# Designing a helical minibinder against a HicB antitoxin

The target is a bacterial HicB family antitoxin, the partner that neutralizes the toxin in a type II toxin-antitoxin system. The site of interest spans a helix, several strands and their neighboring loops, and it mixes small or hydrophobic side chains with acidic ones.

Target sequence, possibly one domain of the protein: MRYVYPVTLVKDEDGEFLATSRDVPEAITSGATESEALQAMSDALGAALAGYVLDQQDVPSPSTPAQGEYLVPVAALVAAKLALRSAMQSEGVNNTELARRLHLSEGAIRRLVDMDHASRMDRVIAALAVLGAGIIIEDQRQTMVAA

Starting minibinder, 94 residues: SKRGEKMRGILEKVKENLKERLKKFKDKELKKLFEESMDKAIEAVDKAPPEKFKEIFKIVEKALKLKGKISKKKKATEEDYQELRDFIKELESF

The two are predicted to dock like this:
């Protein structure tokens, strides 16, 4: 899944930008500038999606973006960990089995799948590879969906 | 709950940003009602089951949009105050 969501910014007369997501209603924030609002929204999306995972619910799929919306990715490490948990669920692999395949302790795996733990990206990628999965990294040159 | 903590963290940031923007408001009652709406949203997330979180956040979105509408006017109407009180009442019901 591409963890990149369409976001609406609404500027009020005070110059504040309100950021909302129609796919993830729990992701709401604001900022003094477009850049600040979009950065805060990336963080809010990550936190909201991590909440879905903790409750064992399907992560909302991004909608097709519309003109005037902004495409906002979650942080790369959060996206990779979301992918790892998704691959484990799809393959029916729990922490114990993943630890066995990687020759790691269960404690190491618990940290690897913890959205709040600062893991090394190469460790997350290695775990994905053991499950037959990978990630694709694409740079973003433009955030706004043009006409 | 872990999801509840993350949702509360989002609302705390919304409240902080809103409080900063409300410093421009001269209408003390309106300022109080907006601040109260955020406090009630945080309370609702703390006590409601996770399936209610989307409903709570939609009410918060409506309140923030109302703040934007009032900012475009010279002053709030009685309908604006009543709408904000209704949001607070909805948030209390969780």
């Amino acid at each position: 899944m591409r963890y990149v969501y369409p976001v609406t910014l609404v500027k009020d007369e005070d110059g504040e930008f309100l950021a909302t997501s129609r796919d993830v209603p729990e992701a709401i924030t604001s900022g003094a500038t477009e850049s600040e609002a979009l950065q805060a929204m990336s963080d809010a999306l990550g936190a909201a999606l991590a909440g879905y995972v903790l409750d064992q619910q399907d992560v909302p799929s991004p909608s097709t973006p519309a003109q005037g919306e902004y495409l906002v990715p979650v942080a790369a490490l959060v996206a990779a960990k979301l992918a790892l948990r998704s691959a484990m669920q799809s393959e029916g692999v729990n922490n114990t089995e993943l630890a066995r395949r990687l020759h790691l302790s269960e404690g190491a795996i618990r940290r690897l799948v913890d959205m709040d733990h600062a893991s090394r990206m190469d460790r997350v990628i290695a775990a994905l590879a053991v499950l037959g999965a990978g990630i694709i990294i694409e740079d973003q040159r433009q955030t706004m969906v043009a006409a | 709950s872990k999801r509840g903590e993350k949702m509360r963290g989002i609302l705390e940031k919304v409240k902080e940003n809103l409080k900063e923007r409300l410093k421009k408001f001269k209408d003390k009652e309106l300022k109080k009602l907006f601040e109260e709406s955020m406090d009630k949203a945080i309370e609702a997330v703390d006590k409601a089951p996770p399936e209610k979180f989307k409903e709570i956040f939609k009410i918060v979105e409506k309140a923030l949009k109302l703040k934007g509408k009032i900012s475009k006017k010279k002053k709030a109407t009685e309908e604006d105050y009543q709408e904000l009180r209704d949001f607070i009442k909805e948030l209390e019901s969780f």

All structures and outcomes here are computed, and no experiment backs the predictions of binding. Each design makes one or two swaps in the template, meaning the best binder so far, and is compared with it. The first template is the starting sequence, which the model cannot place on the target with confidence.

## 1. R21L

The first design carries R21L, in helix 1 of the binder, and ranks lower than the template. Leucine replaces a long, positively charged side chain with a shorter, greasy one. Neither version has a reliable position on the target, so contacts cannot explain the drop.

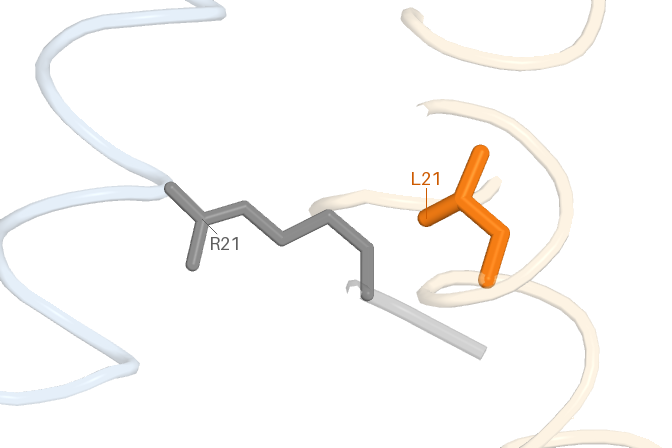
R21L, with the old binder laid onto the new pose, shows the old side chain in gray and the new one in orange, while target residues, blue in these close-ups, are too distant to be drawn. Each close-up shows one of several predicted models, with close polar atoms joined by dashes; the discussion ignores those that don't recur across predictions.

## 2. R3F

R3F, near the start of helix 1, is predicted to be neutral. The arginine has no dependable placement, whereas the phenylalanine rests against target G51 and D55. Glycine leaves room for a ring to lie close to a helix, but this contact brings no clear gain, and the template keeps R3.

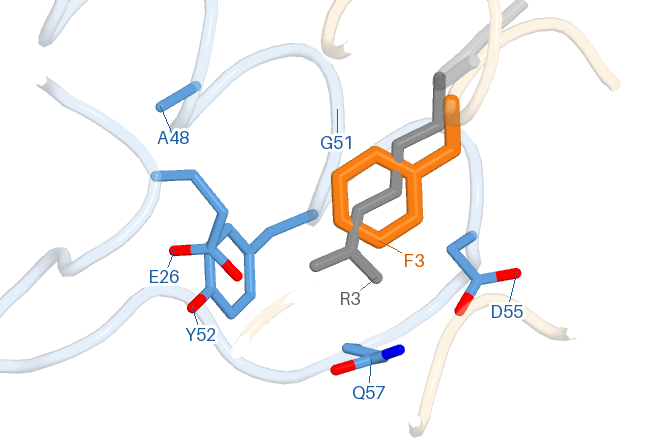
R3F is shown with target E26, A48, G51, Y52, D55 and Q57.

## 3. E61Y

With E61Y in helix 3, the design ranks about level with the template. Trading an acid for an aromatic ring leaves the binder's placement as uncertain as before, and the swap is set aside.

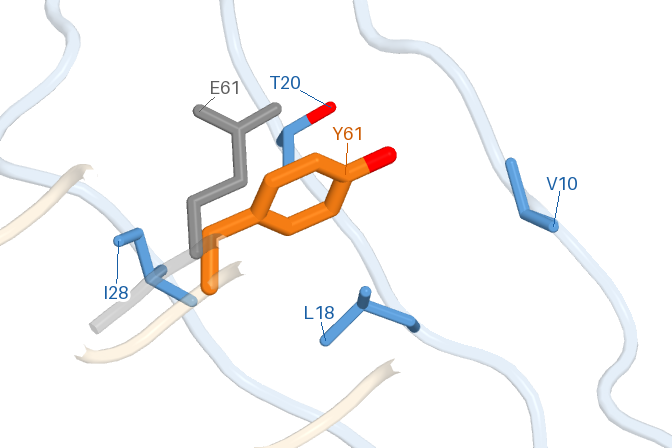
E61Y is shown with target V10, L18, T20 and I28.

## 4. M7I

The helix 1 swap M7I leaves the binder about as likely to bind, by the model. Isoleucine is hydrophobic like methionine, but branched and less flexible. The complex remains unsettled with either residue, so the template stays.

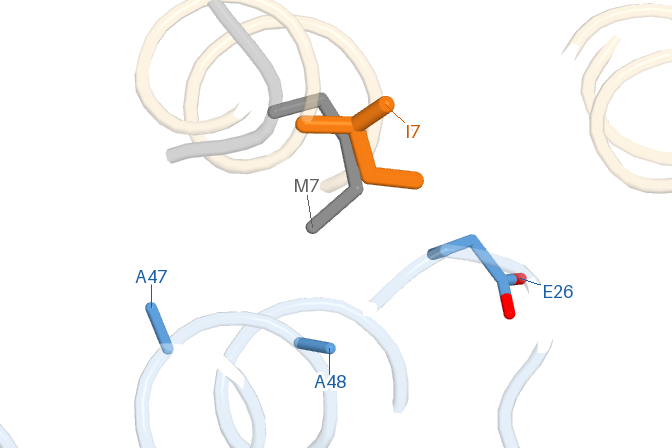
M7I is shown with target E26, A47 and A48.

## 5. I10Y and S71K

Together, I10Y in helix 1 and S71K in helix 3 are predicted to be deleterious. Both enlarge a side chain, and the second adds a positive charge. There is no trustworthy interface before or after, and the loss cannot be assigned to either swap.

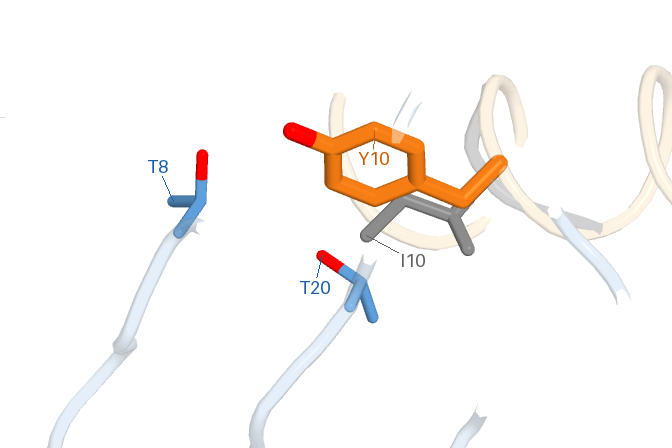
I10Y is shown with target T8 and T20, with the old binder laid onto the new pose.

## 6. K54E

K54E reverses a charge in helix 3, and the design ranks far higher. The binder now has a credible position on the target, with E54 lying against P25 in a target loop.

That contact does not explain so large a gain, since proline offers no charge to pair with. The swap may act indirectly, perhaps by shifting the charge balance of a lysine-rich helix. This design becomes the template.

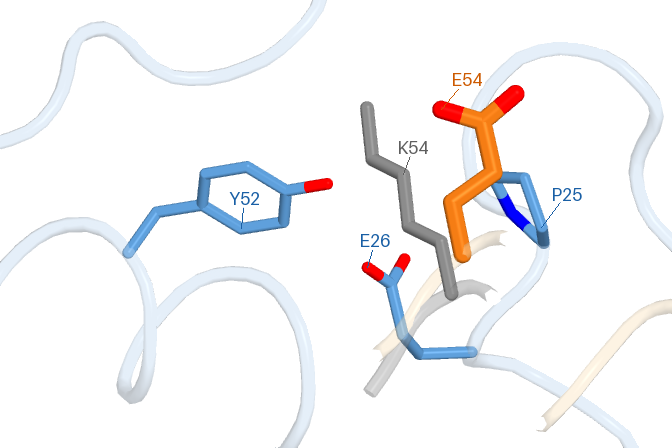
K54E is shown with target P25, E26 and Y52.

## 7. P50Y

Adding P50Y, also in helix 3, makes the binder more likely to bind, by the model. The proline only grazes target D55, while the tyrosine leans against target Q57 and hydrogen bonds to it. Elsewhere, binder K65 meets target L18 and binder S71 gains a hydrogen bond to target D14, though binder V60 loses touch with target I28.

Tyrosine's reach and polar tip plausibly suit this edge of the site, but the small rearrangement along the helix may matter as well. The template now carries K54E and P50Y.

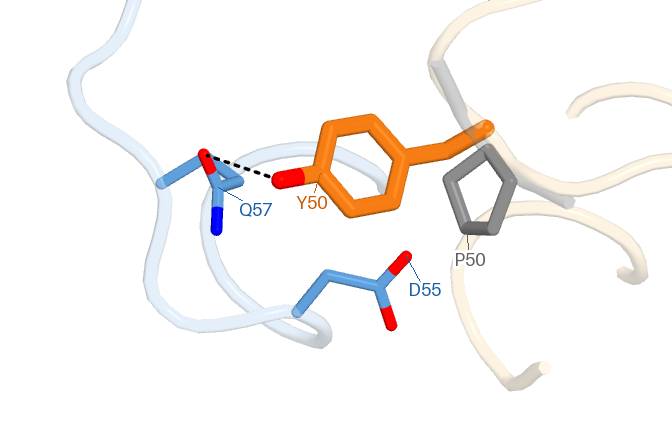
P50Y is shown with target D55 and Q57.

## 8. K67N

The design with K67N, farther along helix 3, ranks far lower. In the template, K67 forms salt bridges with target D12, D14 and E16. With asparagine there, the model can no longer dock the binder convincingly.

Lysine puts a positive charge on a flexible arm, well suited to a cluster of acids. Asparagine is shorter and uncharged, so the likely cause is the loss of this electrostatic anchor. K67 stays.

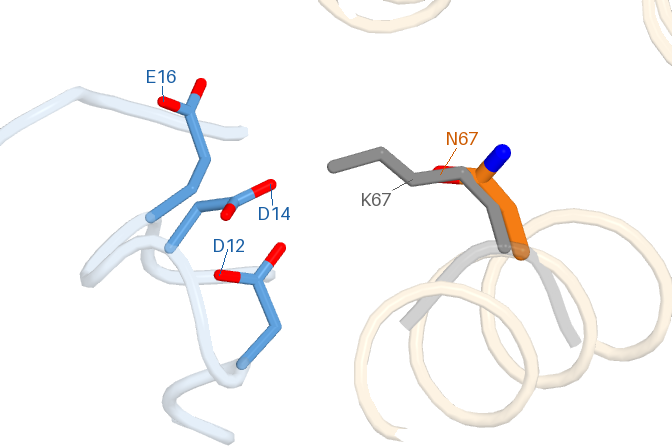
K67N is shown with target D12, D14 and E16.

## 9. F53Y and E61K

Two helix 3 swaps, F53Y and E61K, are predicted to be strongly deleterious as a pair. The local contacts hardly change: either ring at binder position 53 brushes target E26, and either side chain at 61 rests on target T20. Binder V60 regains target I28, while binder K65 loses target L18.

These shifts do not account for the size of the drop. The added hydroxyl, the reversed charge or both could be responsible, and neither is kept.

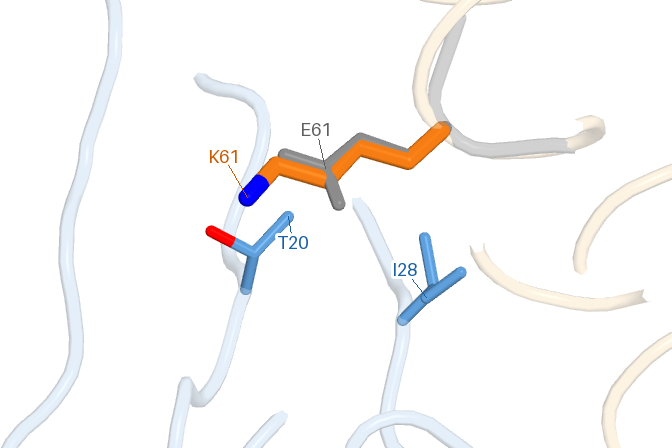
E61K is shown with target T20 and I28.

## 10. M7A and I70V

M7A in helix 1 and I70V in helix 3 together prove beneficial in the prediction. The methionine sits against target E26 and A48, whereas alanine only skims E26. Binder position 70 has no consistent contact with the target before or after.

The start of helix 1 rearranges. Binder K2 now lies against target D55 and makes a backbone hydrogen bond with it, and binder R3 hydrogen bonds to target Q57. In exchange, R3 stops packing against D55, and binder K6 leaves target L54. A smaller residue at 7 may let the helix settle differently, but I70V could also contribute. Both swaps join the template.

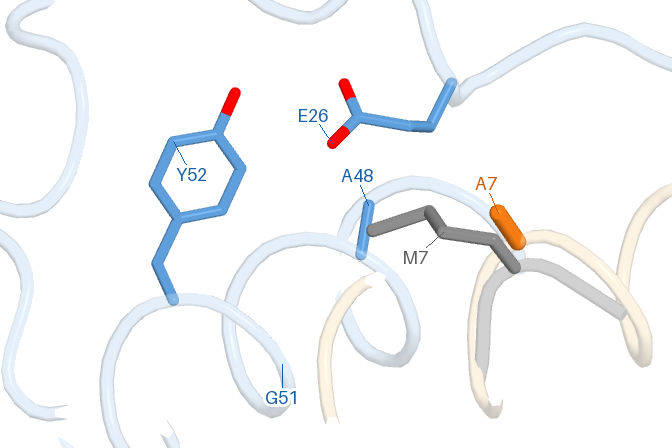
M7A is shown with target E26, A48, G51 and Y52.

## 11. I10L

I10L, in helix 1, neither raises nor lowers the ranking appreciably. Isoleucine nestles against target E26, A44, A47 and A48. Leucine keeps all of these but A47, and binder A7 moves into firmer contact with E26. This alanine-rich patch appears to accept either shape of aliphatic side chain. The template retains I10.

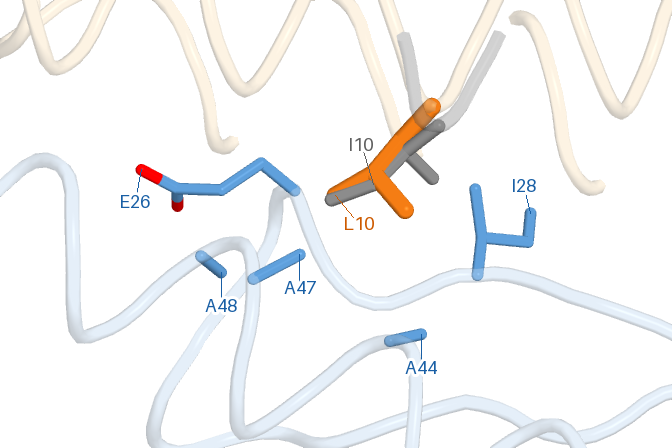
I10L is shown with target E26, I28, A44, A47 and A48.

## 12. Y50P and A63I

Restoring proline with Y50P while adding A63I, both in helix 3, is predicted to be neutral. Binder position 50 gives up its contact with target Q57, and position 63 makes no lasting contact as either residue. Meanwhile, binder A7 settles against target E26, binder R21 forms a salt bridge with target D14, and binder K72 hydrogen bonds to the backbone of target E13.

Tyrosine at 50 therefore seems dispensable in this setting, though these gains or A63I may be masking a cost. The template is unchanged.

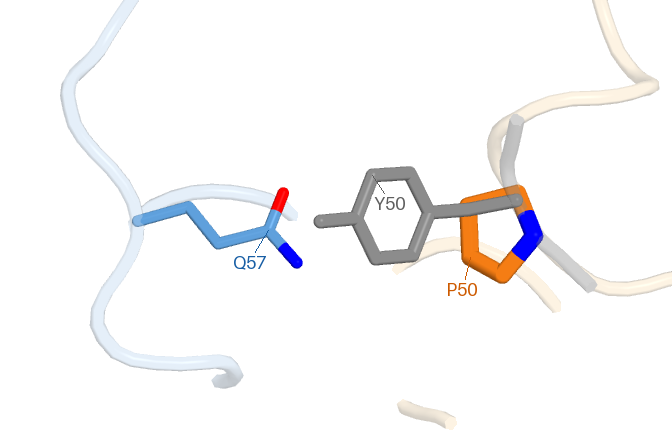
Y50P is shown with target Q57.

## 13. R3F and K24H

Combining R3F and K24H, at opposite ends of helix 1, makes the design far less likely to bind, by the model. In the template, R3 forms a salt bridge with target E26, lies along G51 and Y52, hydrogen bonds to Y52 and Q57, and makes a backbone hydrogen bond with D55. Binder K24 pairs with target D14. After the swaps, no reliable placement remains.

Phenylalanine cannot supply arginine's polar side-chain contacts, and histidine is mostly uncharged at neutral pH. R3F alone was neutral in design 2, but that template had no settled interface to lose. Either swap could drive this drop, and both are discarded.

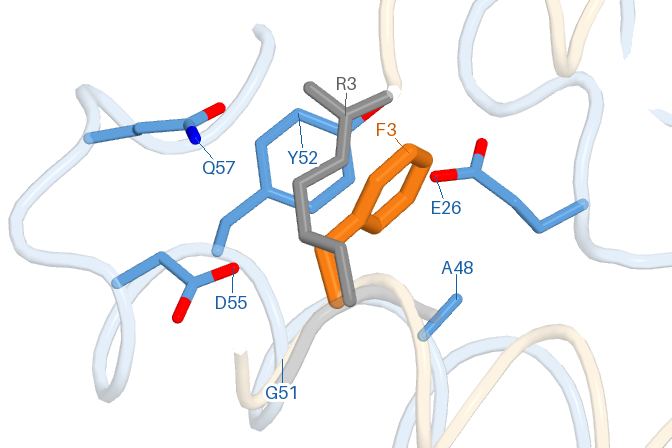
R3F is shown with target E26, A48, G51, Y52, D55 and Q57, with the variant laid onto the template's pose.

## 14. N17Y and R21Y

With N17Y and R21Y on successive turns of helix 1, the ranking falls far below the template's. Binder N17 normally hydrogen bonds to target E16 and S30, and binder R21 lies against that same E16 in a salt bridge. The double tyrosine design has no dependable position on the target.

Bulky, uncharged rings probably fit this polar patch poorly, although their separate effects are unknown. The template keeps both original residues.

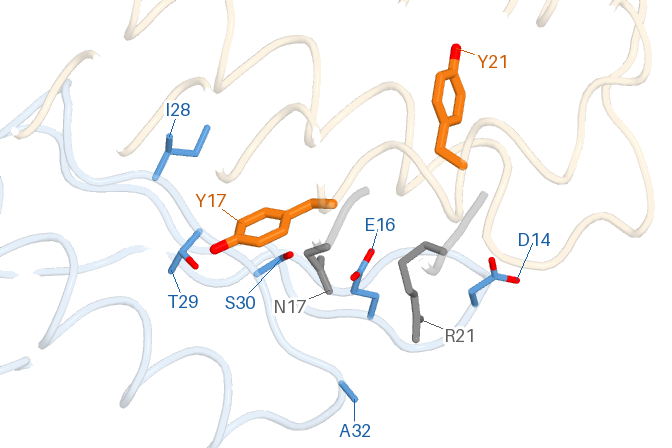
N17Y and R21Y are shown with target D14, E16, I28, T29, S30 and A32, with the variant laid onto the template's pose.

## 15. N17R and E54K

N17R in helix 1, paired with the reversion E54K in helix 3, ranks about the same as the template. Arginine keeps the hydrogen bond to target S30, turns the link with target E16 into a salt bridge, and rests against target S30 and G31. Lysine at binder position 54 touches target P25 just as glutamate does.

Position 17 can evidently hold a long side chain with suitable polar chemistry. The large benefit of K54E in design 6 may depend on context, or R17 may offset its removal. Neither swap is carried forward.

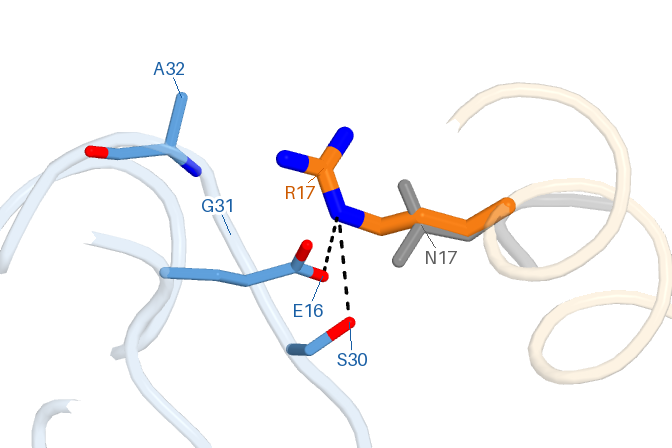
N17R is shown with target E16, S30, G31 and A32.

## 16. G68K and S71Y

G68K and S71Y, late in helix 3, are jointly predicted to be deleterious. The glycine only just reaches target D12 and E13, whereas lysine lies against target V10 and D12 and hydrogen bonds to the backbone of target K11. Tyrosine leans on target D14 but loses serine's hydrogen bond to it. Farther away, binder I10 loses contact with target A47.

Added contact is no guarantee of a better design. The larger side chains may crowd this loop and tilt the binder, though neither can be singled out. The template stands.

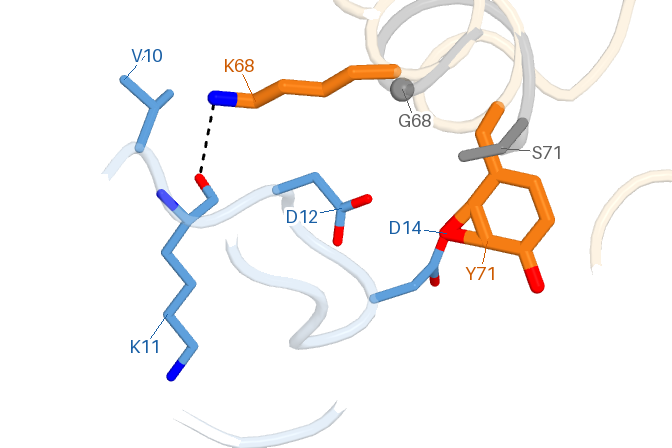
G68K and S71Y are shown with target V10, K11, D12 and D14.

## The resulting binder

The best design overall is design 10, which carries M7A, P50Y, K54E and I70V. It ranks far higher than the start, and its predicted interface is confident.

Final sequence: SKRGEKARGILEKVKENLKERLKKFKDKELKKLFEESMDKAIEAVDKAPYEKFEEIFKIVEKALKLKGKVSKKKKATEEDYQELRDFIKELESF

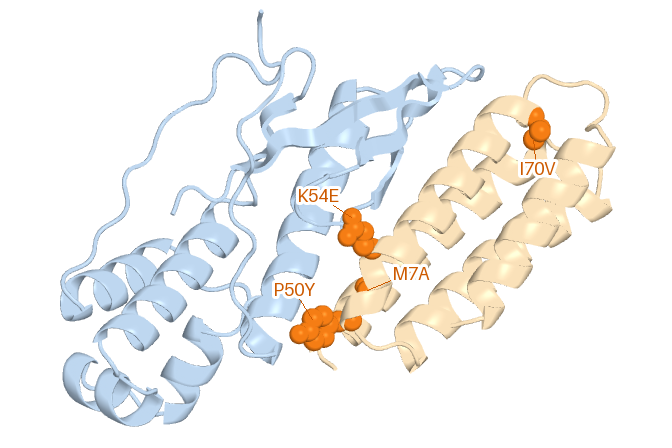
The whole final complex shows the target in pale blue and the binder in pale orange, with side chains that differ from the start as orange spheres.

## What this target wants from a binder

The predictions favor two helices with a hydrophobic center and charged or polar contacts at both ends. In the center, binder I10 covers the target's helical alanines, and leucine serves about as well. Binder V14, F57 and L64 gather around target I28, with F57 also reaching P25 and E26, and L64 reaching L18. These last three binder positions are untested, so their role rests on the modelled structure.

At the target's acidic stretch from D12 to E16, the predictions favor positive charge. Binder K67 has the clearest support, and R21, K24 and K72 add salt bridges. Binder position 17 suits a hydrogen bond donor, asparagine or arginine. At the other end, binder R3 engages target E26, Y52 and Q57, while K2 holds target D55 and K6 pairs with target D116. Alanine at 7 and valine at 70 are favored as a pair. Y50 and E54 each help when introduced, yet each can be reverted alongside another swap at little predicted cost.

The predictions argue against replacing K67 with a short, neutral residue, and against trading the binder's polar contacts at 3 and 24, or at 17 and 21, for rings. They also disfavor enlarging positions 68 and 71 together, and combining F53Y with E61K.